# Reading an antibody interface on an Hsp90 activator homologue domain

The surface this antibody Fv covers combines aromatic and aliphatic side chains, charged loops and a stretch of helix. It belongs to the Activator of Hsp90 ATPase homologue 1/2-like C-terminal domain-containing protein of Croceivirga radicis. Every structure and outcome here is computed, not measured.

Target: MLNKDSFHLTRTANAQHTLLWETYTNPDHIKHWNYPSYDWKCIDIEVNLKEGGFFKCKLQSVKDDFLLEFNAVFNKVITNRLLDFTESYGRNFIMEFTPNENGCIIMHKADYESQNSVKVQQEYISLIIDNYITYSEKLQQSLL

Starting design: VH: QVQLQESGPGLVAPSQSLSITCTVSGFLDIFDAINWVRQPPGKGLEWLGMISVSGSTAYNSALKSRLSISKDNSKSQVFLKMNSLHTDDTARYYCARSYLYLIEYWGQGTTLTVSS VL: DIVLTQSPASLSASVGETVTITCRASGNIYDKLAWYQQKQGKSPQLLVYYADDLEDGVPSRFSGSGSGTQYSLKINSLQPEDFGSYYCQHTRFVPLTFGGGTKLEIK

Computed backbone of the complex, before any changes:
Amino acid sequence: MLNKDSFHLTRTANAQHTLLWETYTNPDHIKHWNYPSYDWKCIDIEVNLKEGGFFKCKLQSVKDDFLLEFNAVFNKVITNRLLDFTESYGRNFIMEFTPNENGCIIMHKADYESQNSVKVQQEYISLIIDNYITYSEKLQQSLL
Amino acid sequence: QVQLQESGPGLVAPSQSLSITCTVSGFLDIFDAINWVRQPPGKGLEWLGMISVSGSTAYNSALKSRLSISKDNSKSQVFLKMNSLHTDDTARYYCARSYLYLIEYWGQGTTLTVSS
Amino acid sequence: DIVLTQSPASLSASVGETVTITCRASGNIYDKLAWYQQKQGKSPQLLVYYADDLEDGVPSRFSGSGSGTQYSLKINSLQPEDFGSYYCQHTRFVPLTFGGGTKLEIK
């Protein structure tokens, strides 16, 4: 059975929660932030945004043909507020979008993979969330 | 906690084939891969190749024509095959687990001697 | 393929000294560099990743630095247990090549 310990991350984003929802769930946006470094790109993104729907993508190394696949099923979708999804090896993820006066509070829960260093996993998860927020904040500014 | 255990034939004749097995505790993250690395006696480390959880493989460019990496998920095992062995293939062979290319955990290694 | 050139190939130093080992890449690896320590008869162990991040449990006398194509591992105040070999490896893209190694001998 998978490790139930998880990483909890909170960030404040200077963007509207509806924009943050859109950038998190739309493949046209996801490809711009969902990578651990510039050595990878996120491709073949498919999102069926409903309870029981799927989220699929691949990370492709930019200099070779090595691929990493991510496949998940949405357990709960509350538009503009909550995503709860479980990837194909049983790890659960939660994203919460709580609007405030100046933007949005992002709360993220990510189950640890039990075989890898907690510190490395925390650094990866934080990087991805910070990429996402940075992309969304830039997009928000471009719309003003 | 990661555990990796290599097992292999120990001694093989030249021109024969090598098969080494790595027994791995868990393949649970999509970003994990098992790497093979060798070290000839008194020499440095040489990366041989890797296989991801989804079965994607990559190989050392100079050795690619002689290498094959495969896995059996039901036994939590990864296999290194190398054909057309030379005495220069004498080395300690490690399997090692990486996350997004970063190798963090190594097995103890198993020694292969290629000799008549 | 990225070629990593380590220097020096071997090094002798006394307990308490500070040493620096360098790793030069044939192309920009964007801080995707790891350092490993290998003691005699043992498997390699990760010391530093992403050029300057210290692995948990590694003493603070170890530090990594560099960017682009030039990287260094520094060991302050050498201890007897630091004897062994050191390897750099890039983690940017396959093949994930190693440097040639540096053998550190403690006088």

Binder residues are marked HC (heavy chain) or LC (light chain), and unmarked residues are the target's. Numbering is sequential along each chain. Each round modifies the best design so far and is compared with it.

## Around K63, E113 and K119

Problem: Does LC F93->L make this a weaker binder?

Solution: Yes, it is predicted to be far weaker. In CDR3, LC F93 lies against K63, whereas the leucine variant cannot be placed confidently. A flat ring may support the lysine's long hydrocarbon stem better than a branched side chain does.

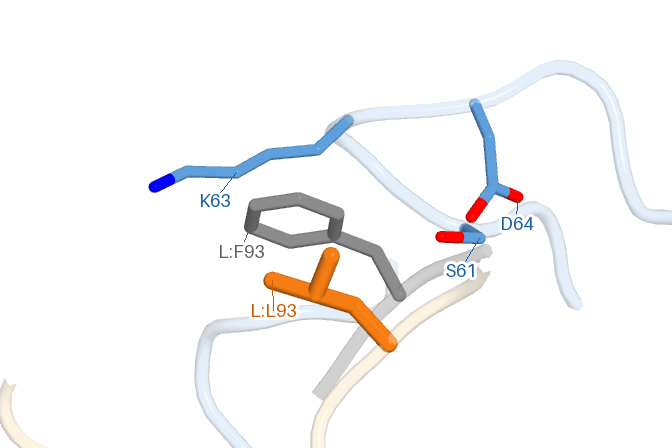
LC F93->L near K63 and D64, with the old side chain gray, the new one orange and target residues blue. Throughout, dashed lines are the polar contacts of just the one model drawn; the discussion ignores those that don't recur across predictions.

Problem: Would you keep or drop HC D32->Y + LC L54->Y?

Solution: Drop it; predicted binding suffers. HC D32 in CDR1 hydrogen-bonds to N116, despite sitting near the like-charged E113, and the backbone of LC L54 in CDR2 bonds to K119. The two bulky rings yield no reliable pose, and neither can be blamed separately.

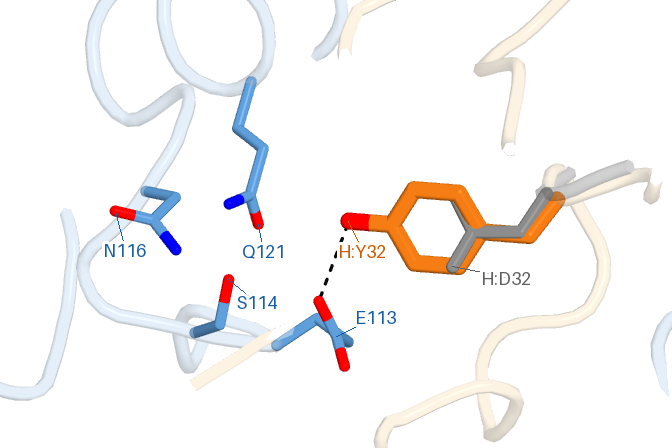
HC D32->Y beside E113 and N116.

Problem: Would you expect HC L28->V to loosen the binder's hold?

Solution: Yes, the modelled hold loosens. This CDR1 leucine only grazes Y89 and S114, yet the pose becomes uncertain with valine. Such light contacts do not explain the loss.

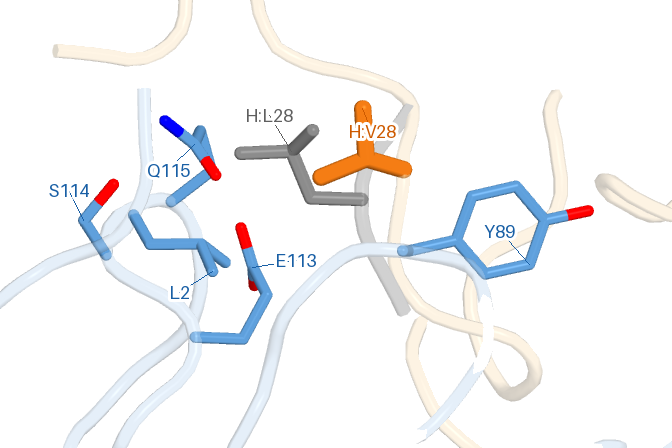
HC L28->V near Y89, E113 and S114.

Problem: Does HC F27->V + LC Y49->E leave affinity intact?

Solution: No, predicted affinity drops, and no dependable pose emerges. HC F27 in CDR1 has no lasting target contact, while framework residue LC Y49 rests on helix residues V120 and E123 and hydrogen-bonds to the latter. A glutamate could repel E123, although the pairing leaves the cause open.

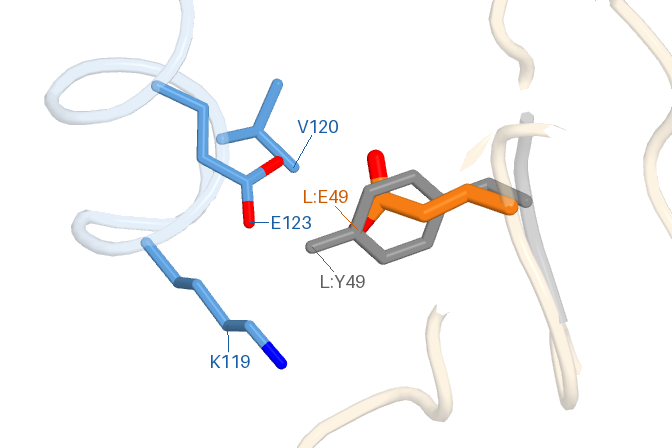
LC Y49->E, laid onto the earlier design's pose, beside K119, V120 and E123.

Problem: What is the verdict on LC D56->S?

Solution: Detrimental, by prediction. LC D56 in CDR2 leans on K119, and the serine variant has no trustworthy placement. A negative charge may suit that lysine, though no salt bridge is seen. The starting design remains the best so far.

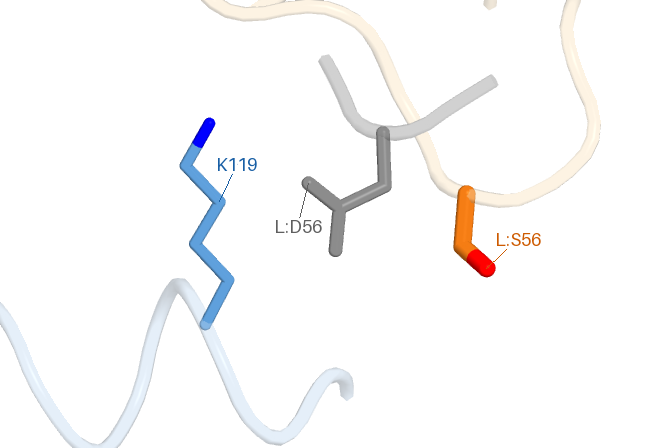
LC D56->S next to K119.

## From the V120 helix across to F66

Problem: True or false: HC E104->M boosts affinity.

Solution: True, predicted affinity rises greatly. The CDR3 glutamate touches S117, and methionine keeps that contact while reaching V120. A flexible, nonpolar side chain plausibly suits the valine better than a carboxylate, which is costly to strip of water. Elsewhere HC Y99 gains contact with Q121, and hydrogen bonds to D64 disappear. This change is carried forward.

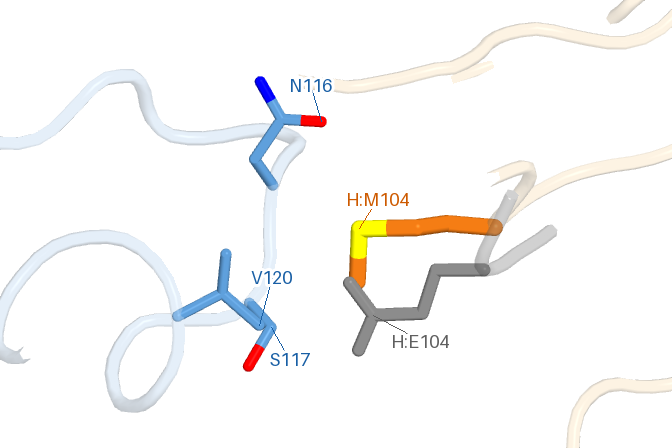
HC E104->M beside S117 and V120.

Problem: Is the binder any weaker with HC L28->S?

Solution: Not weaker, just about equivalent in the model. Leucine skims Y89 and E113, while serine hydrogen-bonds to E113. HC R97 loses its salt bridge to that glutamate, perhaps cancelling the gain. Since valine does worse than the smaller serine, lost bulk alone cannot account for this position. The leucine stays.

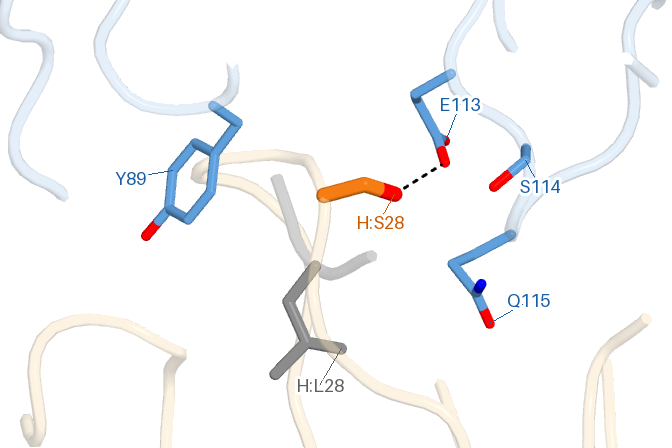
HC L28->S near Y89 and E113.

Problem: Is LC F93->Y one to keep or drop?

Solution: Drop it; computed binding declines. Phenylalanine now touches D39, V62 and K63, but tyrosine retains only K63, and hydrogen bonds gained elsewhere to S61 and D64 do not compensate. Taken with the leucine result, this suggests a preference for an unsubstituted ring.

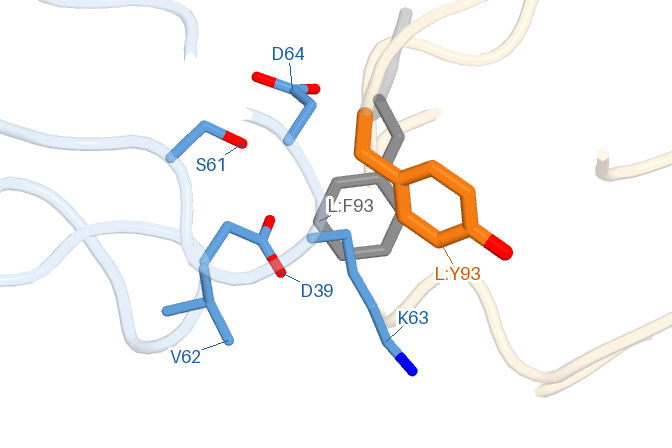
LC F93->Y among D39, V62 and K63.

Problem: Would HC A33->V loosen the grip on the target?

Solution: No, the predicted grip tightens. The CDR1 alanine scarcely reaches F66, whereas valine sits against its ring, probably filling a small hydrophobic gap. HC Y99 also gains contact with Y124. The valine joins HC M104 in the best design so far.

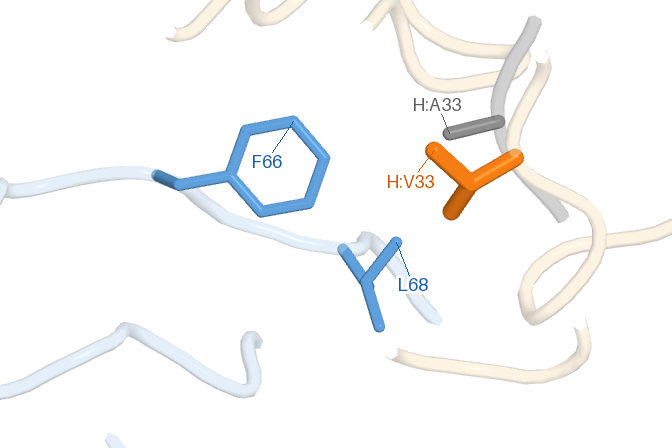
HC A33->V beside F66 and L68.

Problem: Does affinity survive HC I30->Y + HC S52->L intact?

Solution: No, predicted affinity falls sharply. HC I30 in CDR1 fits against E69, F70 and Y89, and HC S52 in CDR2 against F66. With both enlarged, the model settles on no convincing pose. Crowding is plausible, but could come from either position.

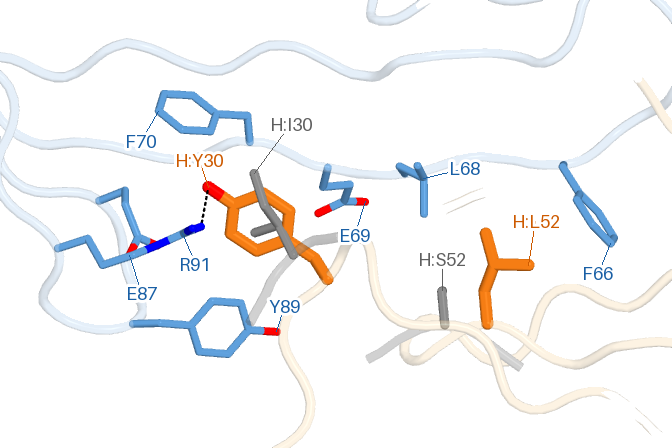
HC I30->Y + HC S52->L near F66, E69, F70 and Y89.

## The acidic residues D39 and E113

Problem: What is your verdict on LC R92->Q?

Solution: Detrimental to predicted binding. The CDR3 arginine forms a salt bridge with D39. Neutral glutamine still touches D39 but cannot pair with its charge, which may contribute to the decline.

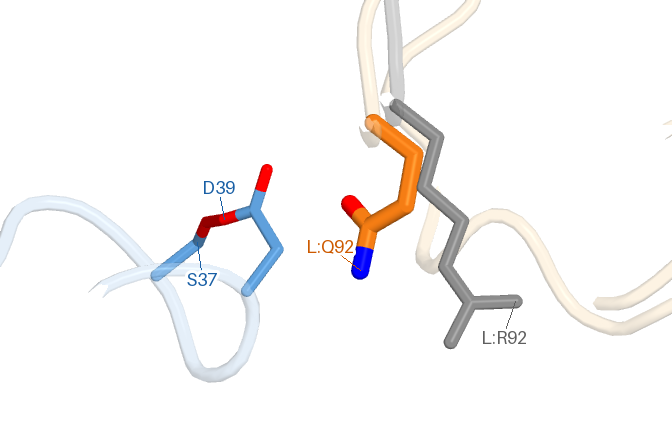
LC R92->Q near S37 and D39.

Problem: True or false: LC R92->K raises affinity.

Solution: False; computed affinity goes down. Lysine preserves the salt bridge to D39, so charge alone is evidently insufficient. Elsewhere HC F31 loses contact with L68 and HC A58 with F66. Arginine's broad, flat tip may offer a geometry that neither replacement matches.

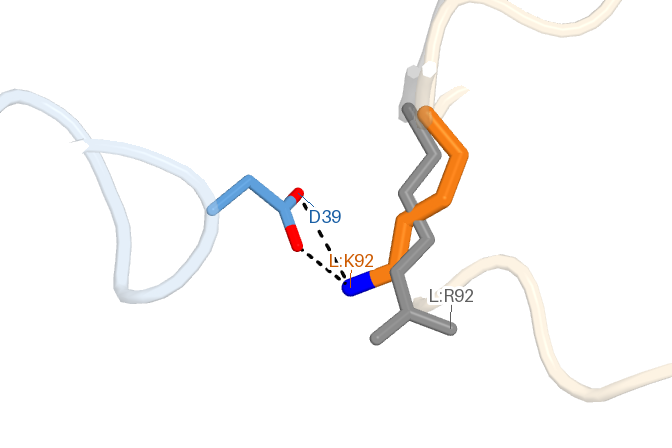
LC R92->K facing D39.

Problem: Might HC R97->H make this a weaker binder?

Solution: Yes, the model has it weaker. At this stage the CDR3 arginine only brushes E113, and histidine brushes N116 instead. These contacts explain little, though the shorter, mostly neutral histidine may do less to offset the charges of E113 and the nearby HC D29 and HC D32.

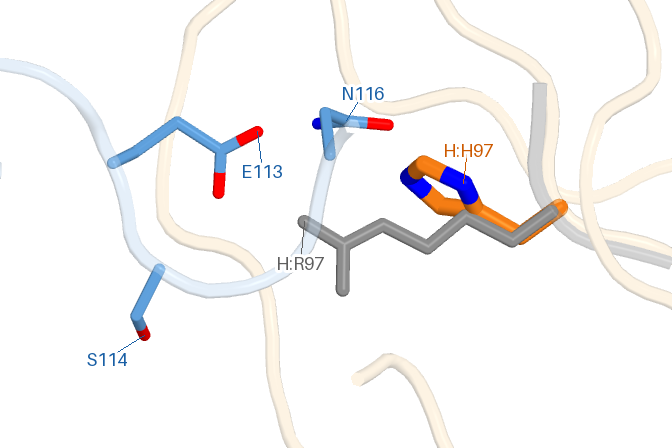
HC R97->H near E113 and N116.

## The strand beside F66

Problem: Would you keep HC S56->A + HC T57->P, or drop it?

Solution: Drop it; predicted binding suffers badly, and the pose is unresolved. In CDR2, HC S56 touches F66 and L67 and hydrogen-bonds to the L67 backbone, while HC T57 hardly meets F66. Alanine removes a hydroxyl and proline constrains the backbone, so either could be responsible.

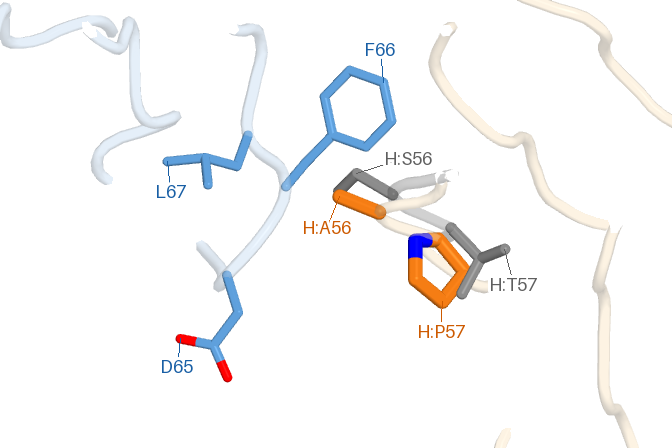
HC S56->A + HC T57->P beside F66 and L67.

Problem: Do you expect HC Y101->W to loosen the hold?

Solution: No, the modelled hold is about the same. The CDR3 tyrosine contacts W40 and F66, and tryptophan contacts W40 and L68. Trading one hydrophobic neighbour for another appears to balance out. The tyrosine stays.

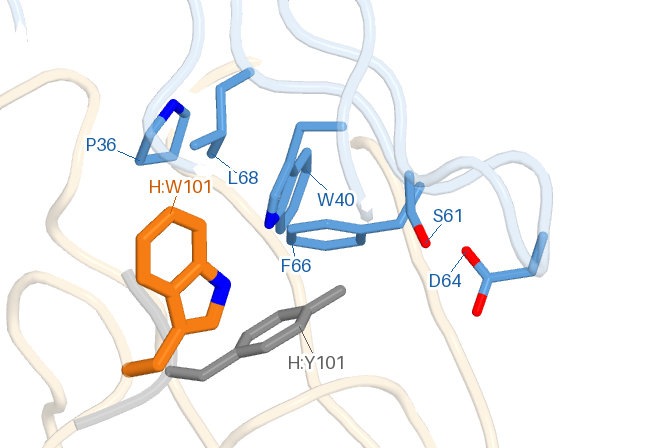
HC Y101->W among W40, F66 and L68.

Problem: Does HC L28->S + HC I30->T leave affinity intact?

Solution: No, predicted affinity actually increases. Serine replaces a glancing contact with Y89 by a hydrogen bond to E113. Threonine gives up isoleucine's contacts with F70 and Y89, but touches L68 and E69 and hydrogen-bonds to the E69 backbone. Small hydroxyl side chains seem to suit these polar partners. Serine alone made little difference earlier, which hints at threonine, but that test preceded HC V33 and threonine is never tried alone. Both changes are kept.

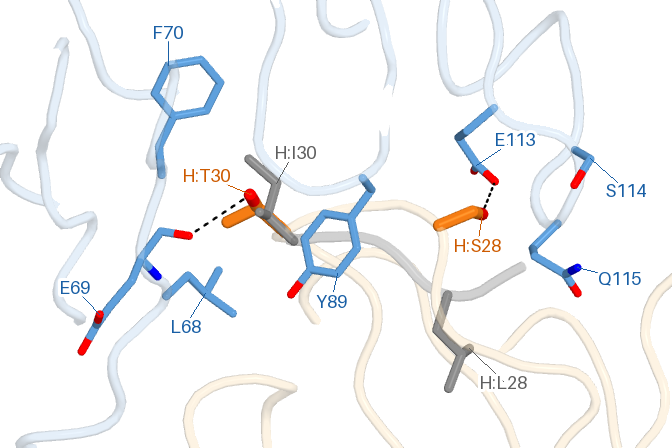
HC L28->S + HC I30->T near L68, E69, Y89 and E113.

## What the target asks of a binder

The best design overall carries HC L28->S + HC I30->T + HC A33->V + HC E104->M. It has a confident modelled interface and is predicted to bind far better than the start.

Final design: VH: QVQLQESGPGLVAPSQSLSITCTVSGFSDTFDVINWVRQPPGKGLEWLGMISVSGSTAYNSALKSRLSISKDNSKSQVFLKMNSLHTDDTARYYCARSYLYLIMYWGQGTTLTVSS VL: DIVLTQSPASLSASVGETVTITCRASGNIYDKLAWYQQKQGKSPQLLVYYADDLEDGVPSRFSGSGSGTQYSLKINSLQPEDFGSYYCQHTRFVPLTFGGGTKLEIK

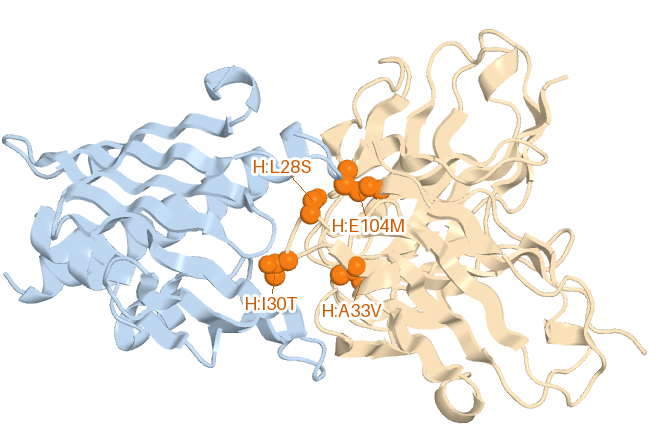
The whole final complex, with the target pale blue, the binder pale orange and side chains that differ from the start as orange spheres.

The predictions favor nonpolar side chains against the target's exposed hydrophobic residues, especially methionine at HC 104 for V120 and valine at HC 33 for F66. Tyrosine or tryptophan serves at HC 101 beside W40. HC F31, HC Y99 and HC L100 cover Y124, though no round tests them.

At the polar margins, the predictions favor HC S28 and HC T30 together, bonding to E113 and the E69 backbone. They also support keeping LC F93 against K63, arginine specifically at LC 92 for D39, LC D56 and HC R97.

They discourage valine at HC 28, enlarging HC 30 and HC 52 together, and the paired changes that remove HC D32, HC S56 or LC Y49, although individual blame there is unresolved. Even a conservative replacement that preserves a ring or a salt bridge can lower predicted affinity on this surface.